Fitting a minibinder to a DUF2187 domain-containing protein

A site that mixes nonpolar side chains with charged ones poses a chemical problem: a binder must cover the greasy surface without stranding polar groups away from water. The Lapidilactobacillus DUF2187 domain-containing protein presented such a site to a 73-residue helical minibinder.

Target sequence: MAEEVETPQNSEFSVGEKISVRKSQEVPLSFKGTITKLYENSALVSIDTFEDKYDEVAADLQNKTVVGFKHIRPVKKD

Starting binder: SNEEMRRAERVLDKYAPLVIAELKRRGAGSYSSIEIYDVVNQAKKIVAKLFPGVDTEDLGLDLMAKVMALLRQ

The predicted pose of the binder on its target:
């Protein structure tokens, strides 16, 4: 019954939150976007703004993608 | 209708093991979102043909999230 594993950090994010994602092996473009749905370890995000060189990549993803929480950064900082 | 959407969701969810099997057949040790999306899209297209009045796009993204969670074991 007991589970001592640290939970995924979906509680750090909210639907509607503006976020930033950097390009990596798992995420094929850098973009700013909005969380539209939360999963246990990931979020569905809209791809809102990005550099023009990523136009084809964003279109291939239909301007949205699922991104693991480890790749998501809040736009707003203290 | 909501009932037909739920039927489409159940059918699409049954593709999770097949999506994982296809990704493993491709041989990469880790998979980018584009690679997973490519395989999920094949299942989505099949389900969209079975349920032509249902928008399966969001259901396919739910499947992608499920596949990503299963691949992290």
């Amino acid at each position: 019954m007991a589970e001592e594993v640290e939970t995924p950090q979906n509680s750090e994010f909210s639907v509607g939150e503006k976020i930033s994602v950097r390009k990596s092996q798992e995420v094929p473009l850098s973009f700013k976007g909005t969380i539209t749905k939360l999963y246990e370890n990931s979020a569905l995000v809209s791809i809102d703004t990005f550099e023009d060189k990523y136009d084809e990549v964003a279109a291939d993803l239909q301007n949205k993608t699922v991104v693991g929480f480890k790749h998501i950064r809040p736009v707003k900082k203290d | 209708s909501n009932e037909e959407m739920r039927r489409a969701e159940r059918v699409l969810d049954k593709y999770a093991p097949l999506v994982i099997a296809e990704l493993k057949r491709r041989g990469a040790g880790s998979y980018s979102s584009i690679e997973i999306y490519d395989v999920v899209n094949q299942a989505k297209k099949i389900v969209a043909k079975l349920f032509p009045g249902v928008d399966t796009e969001d259901l396919g993204l739910d499947l992608m999230a499920k596949v990503m969670a299963l691949l992290r074991q």

The site included target L44 and V66 on strands, V27, P28 and Y39 in loops, and L61 on a helix, alongside charged E26, K64 and K70. All structures and outcomes here were computed, not measured. Changes always refer to the binder.

1. The first candidate was Y37I+D62E. On helix 2, Y37 lay against target L61 and hydrogen-bonded to target Q62; on helix 3, D62 formed a salt bridge with target K37 and a hydrogen bond with target Y39. Against the starting design, the pair likely lost heavily on binding. No reliable pose emerged to show why.

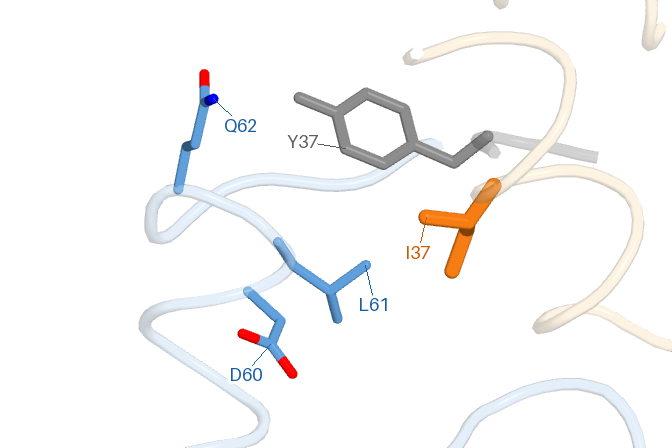
Y37I overlaid on the earlier pose near target D60, L61 and Q62, with the old side chain gray, the new orange and target residues blue. In every panel, a dashed line is a polar contact in that particular model; a bond that most other predictions lack is treated as absent in the text.

2. In S33L+L61F, the original serine hydrogen-bonded to the backbone of target E26, and binder L61 touched target L44. Computed binding was much tighter, making this the running best. L33 kept the backbone-to-backbone bond and covered target V27 and P28, while F61 spanned target L44, K64 and V66. Burying more nonpolar surface probably helped, though neither change was tested alone.

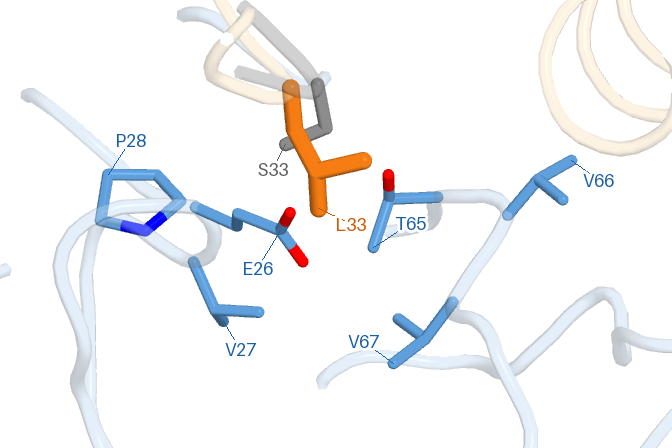
S33L beside target E26, V27 and P28.

3. D62R+A65L replaced the aspartate paired with target K37 and an alanine resting on target Y39. The changes were predicted to compromise affinity severely. The binder could not be placed reliably; repulsion from the lysine or crowding at the tyrosine might have been responsible.

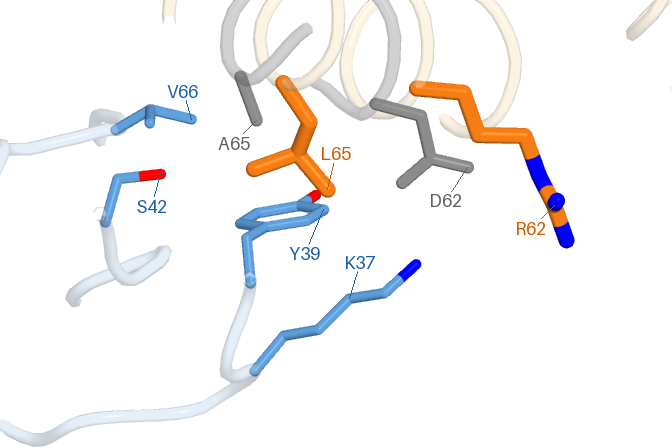
D62R+A65L overlaid on the earlier pose near target K37 and Y39.

4. S30A+R72N altered two residues without steady target contacts in the running best. The pair likely won on binding and was carried forward. N72 hydrogen-bonded to target K70, A30 grazed target Q25, and L33 gained packing against target E26. Removing a positive charge near that lysine may have helped.

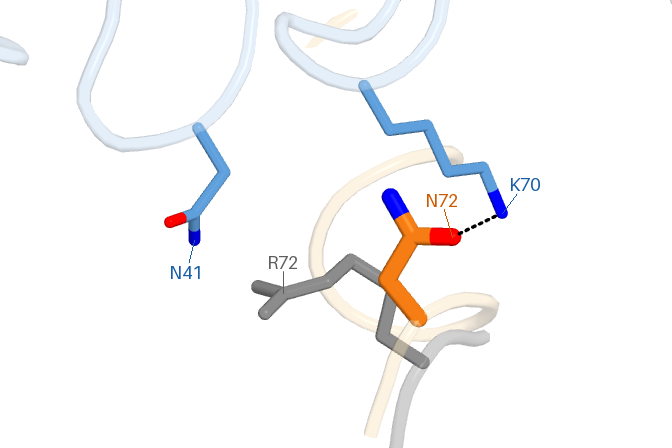
R72N beside target N41 and K70.

5. I34E+F61D put acids where I34 met target L61 and F61 covered target L44, K64 and V66. Computed binding was far weaker, with no dependable pose. Trading two nonpolar contacts for charges at once was plausibly too costly.

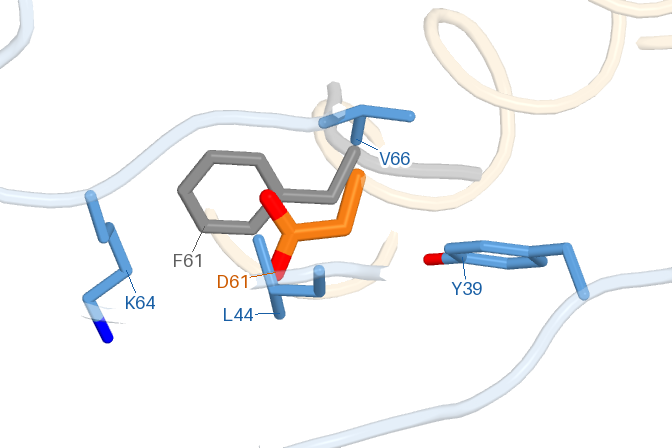
F61D overlaid on the earlier pose near target L44, K64 and V66.

6. L33E+I34T changed the leucine lying across target E26, V27, P28 and T65, and its neighbor touching target L61. Predicted affinity fell sharply. No convincing pose formed, perhaps because this part of helix 2 depended on nonpolar packing.

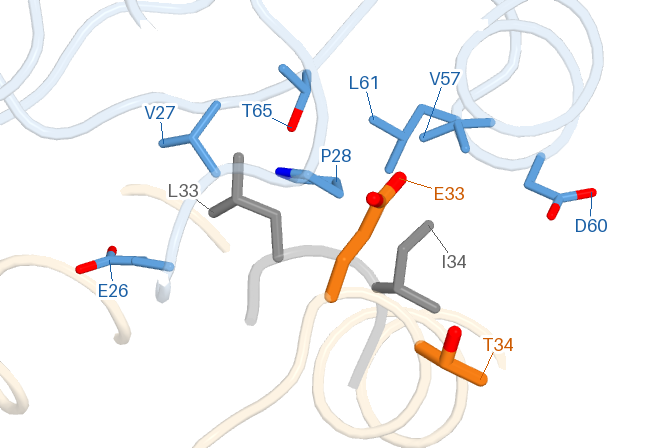
L33E+I34T overlaid on the earlier pose near target V27, P28 and L61.

7. I34V+E57F shortened the side chain on target L61 and replaced a glutamate skimming target Q62 and K64. Against the running best, it likely lost on binding. V34 kept its partner, F57 met target Q62, and binder D58 paired with target K64. However, L33 lost its packing on target E26 and N72 its bond to target K70, which may have outweighed the gains.

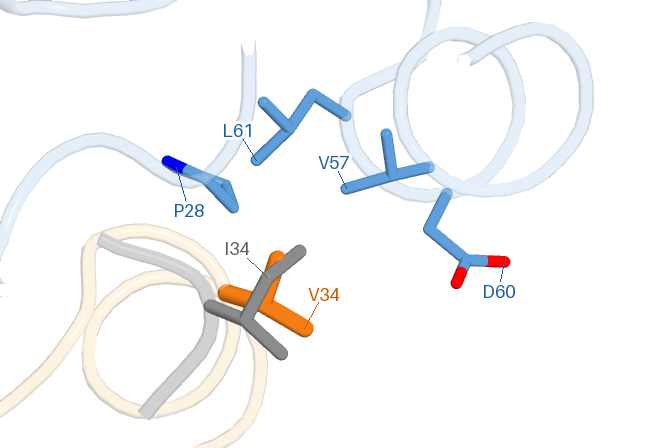
I34V beside target P28, V57, D60 and L61.

8. F61V+D62V replaced the ring on target L44, K64 and V66 and the acid bonded to target K37 and Y39. Computed binding was much weaker, without a trustworthy pose. Adjacent valines, which suit helices poorly, may have unsettled helix 3.

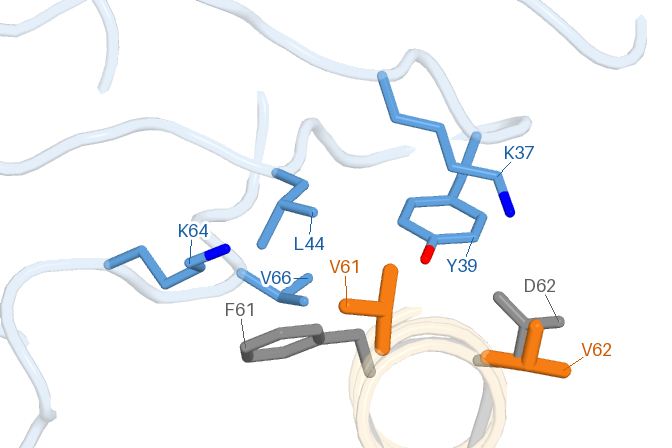
F61V+D62V overlaid on the earlier pose near target K37, Y39, L44 and V66.

9. S32H+F61P changed a loop serine brushing target Q25 and E26, plus the ring on the target's strands. The changes were predicted to compromise affinity badly, and the pose was uncertain. Proline lacks a backbone amide hydrogen and could have disrupted helix 3.

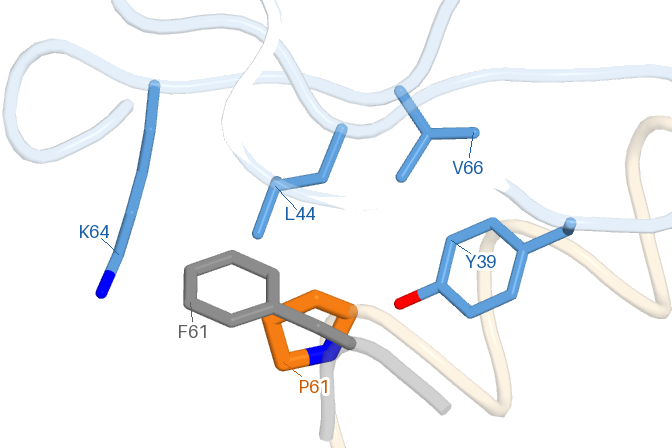
F61P beside target L44, K64 and V66.

10. S32Y+D62N enlarged that same serine and neutralized the partner of target K37. Against the running best, it likely lost by a wide margin. Yet Y32 leaned on target Q25, and N62 hydrogen-bonded to target K37 and Y39. Although L33 lost packing on target E26, the contacts did not explain so large a drop.

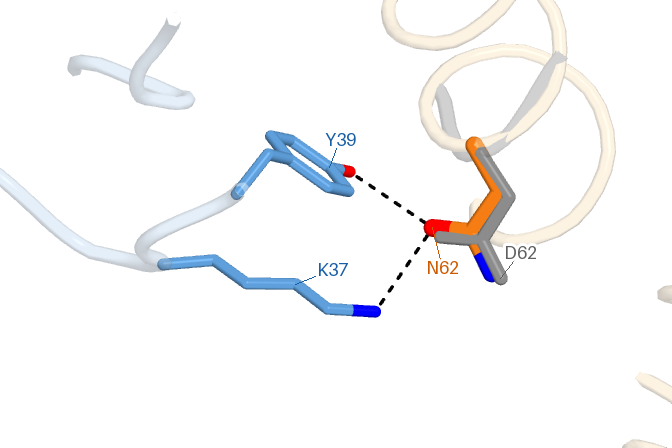
D62N beside target K37 and Y39.

11. F61M+D62Q put flexible side chains in place of the ring on the target's strands and the acid facing target K37. Computed binding was far weaker. Without a credible pose, the cause remained unclear.

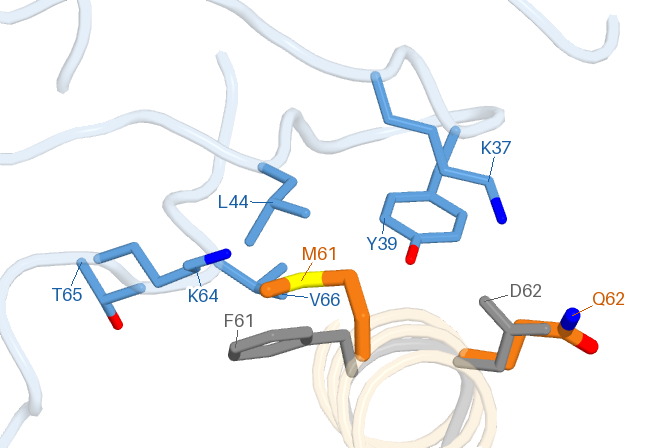
F61M+D62Q overlaid on the earlier pose near target K37, Y39, L44 and V66.

12. Y31K+D62A replaced a loop tyrosine grazing target E26 and the aspartate bonded to target K37 and Y39. The pair boosted predicted affinity and became the running best. K31 and A62 made only glancing contacts, but binder Y37 gained hydrogen bonds to target T65 and the backbone of target V66. The salt bridge was apparently dispensable here; those new bonds, or attraction between K31 and target E26, may have compensated.

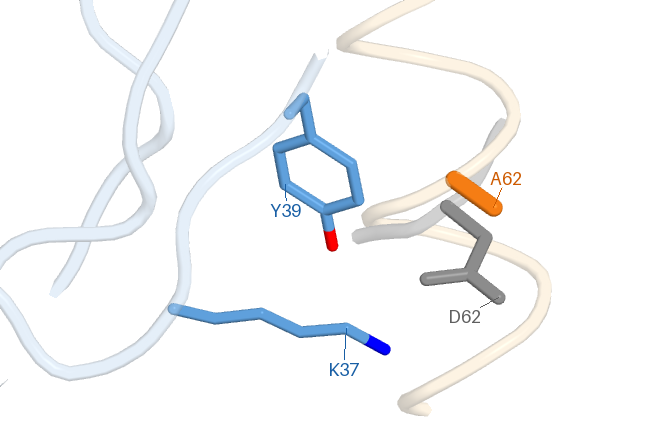
D62A beside target K37 and Y39.

13. E57W+F61M changed two partners of target K64: E57 now formed a salt bridge with it, while F61 lay against it. The candidate likely lost heavily to the running best, and no reliable pose emerged. Disturbing both contacts may have loosened helix 3's grip.

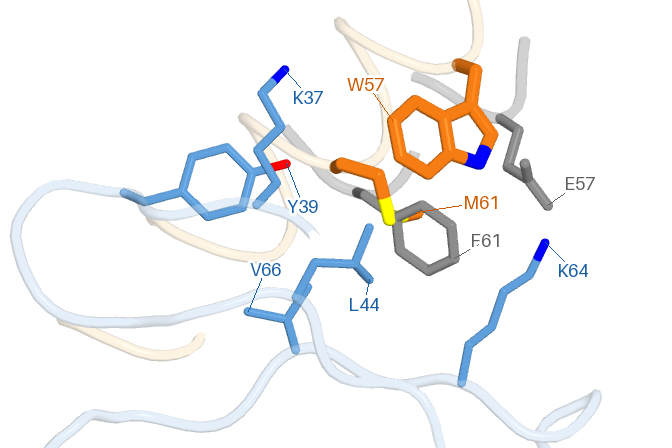
E57W+F61M beside target L44, K64 and V66.

14. R7K+F61D changed a helix 1 arginine without steady target contacts and the ring on target L44, K64 and V66. Computed binding was about unaltered, so the running best stayed. D61 touched only target L44, K7 made no lasting contact, and binder Y37 and M68 each lost an interaction. The contacts did not explain the tie, which cautioned against calling the ring indispensable.

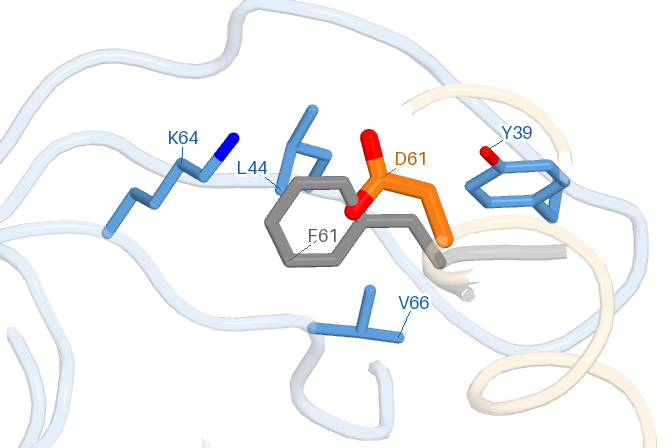
F61D beside target Y39, L44, K64 and V66.

15. F61I+M68Y replaced that ring and a methionine resting on target V66 and V67. The changes roughly spared predicted affinity but were not kept. In a different pose, I61 covered target L44, K64, T65 and V66, while Y68 reached target P28 and L61 and hydrogen-bonded to target D60. The new packing apparently offset what was given up.

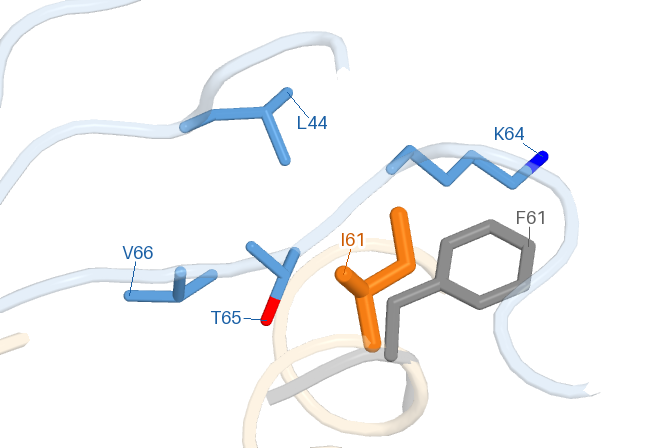
F61I near target L44, K64, T65 and V66, with the old binder overlaid on the new pose.

16. K31R+F61L changed the lysine skimming target Q25 and E26 and the ring on the target's strands. Against the running best, it likely lost badly on binding. R31 grazed only target E26, binder L61 missed target K64, and M68 left target V66. Thinner packing alone was a poor explanation, since candidate 14 tolerated similar losses.

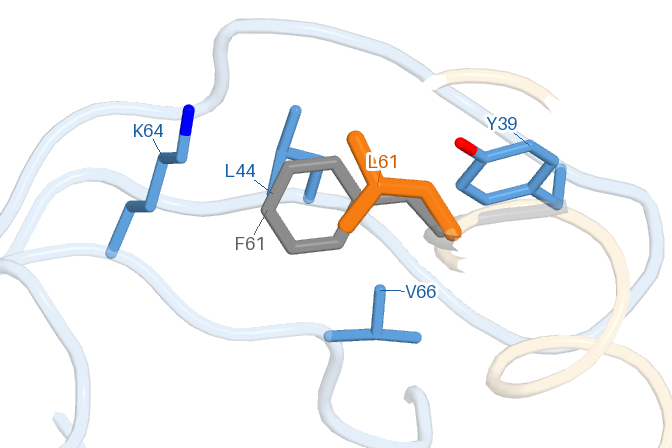
F61L beside target L44, K64 and V66.

17. I34E+F61D was tried on the updated running best, where I34 still met target L61 and F61 the strands. Computed binding was far weaker, with no dependable pose. Since F61D had tied alongside R7K, suspicion fell on placing glutamate against the target's leucine.

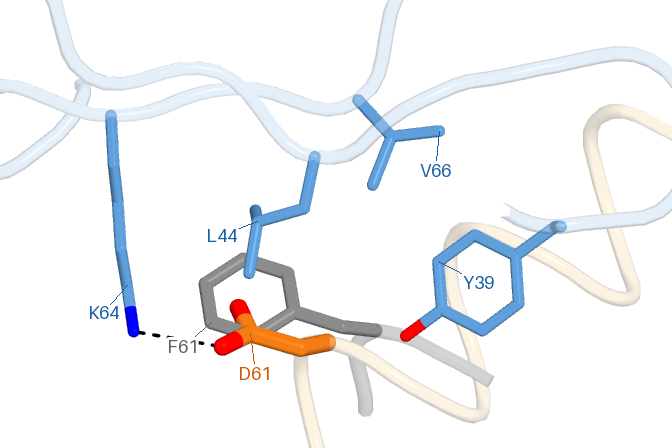
F61D beside target Y39, L44, K64 and V66.

18. K31R+F61V again changed the lysine near target Q25 and E26 and the ring on target L44, K64 and V66. Predicted affinity dropped steeply. The pose shifted, with V61 contacting those strand residues plus target T65, and R31 lacking a steady partner. The contacts left the loss unexplained, and K31R, shared with candidate 16, was never isolated.

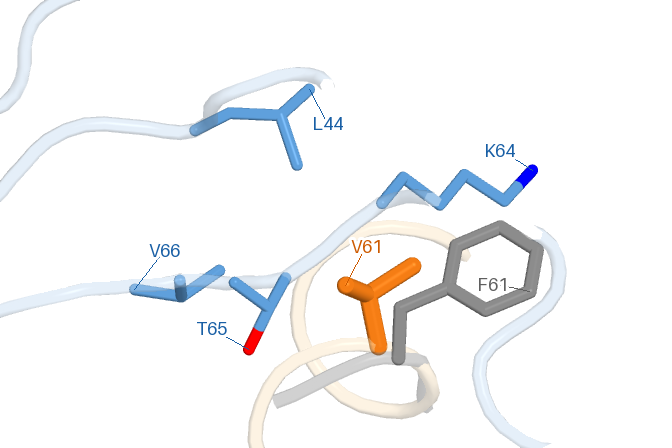
F61V near target L44, K64, T65 and V66, with the old binder overlaid on the new pose.

The overall best was candidate 12, carrying S30A+Y31K+S33L+L61F+D62A+R72N, with a confidently modelled interface and much better predicted binding than the start.

Final binder: SNEEMRRAERVLDKYAPLVIAELKRRGAGAKSLIEIYDVVNQAKKIVAKLFPGVDTEDLGFALMAKVMALLNQ

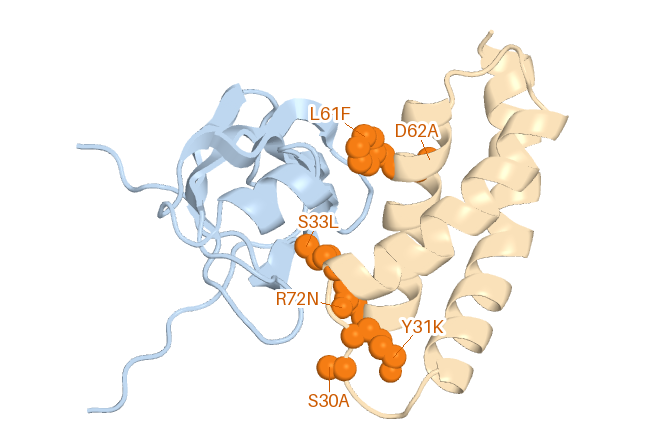
The final complex, with the target pale blue, the binder pale orange and side chains differing from the start as orange spheres.

The predictions favored nonpolar packing from two helices. On helix 2, that meant leucine at 33 over target V27 and P28, and isoleucine at 34 against target L61. On helix 3, phenylalanine at 61 covered target L44, K64 and V66, methionines at 64 and 68 joined it on target V66, and a small alanine at 65 faced target Y39. Position 61 accepted aspartate or isoleucine in particular combinations, without improvement.

The favored polar partners were Y37 for target T65 and the V66 backbone, E57 for target K64, and neutral N72 for target K70. Alanine sufficed at 62 alongside K31. The predictions argued against acids at 33 or 34, proline in helix 3, aromatic residues at 32 or 57, and added bulk at 62 and 65, though each warning came from paired changes.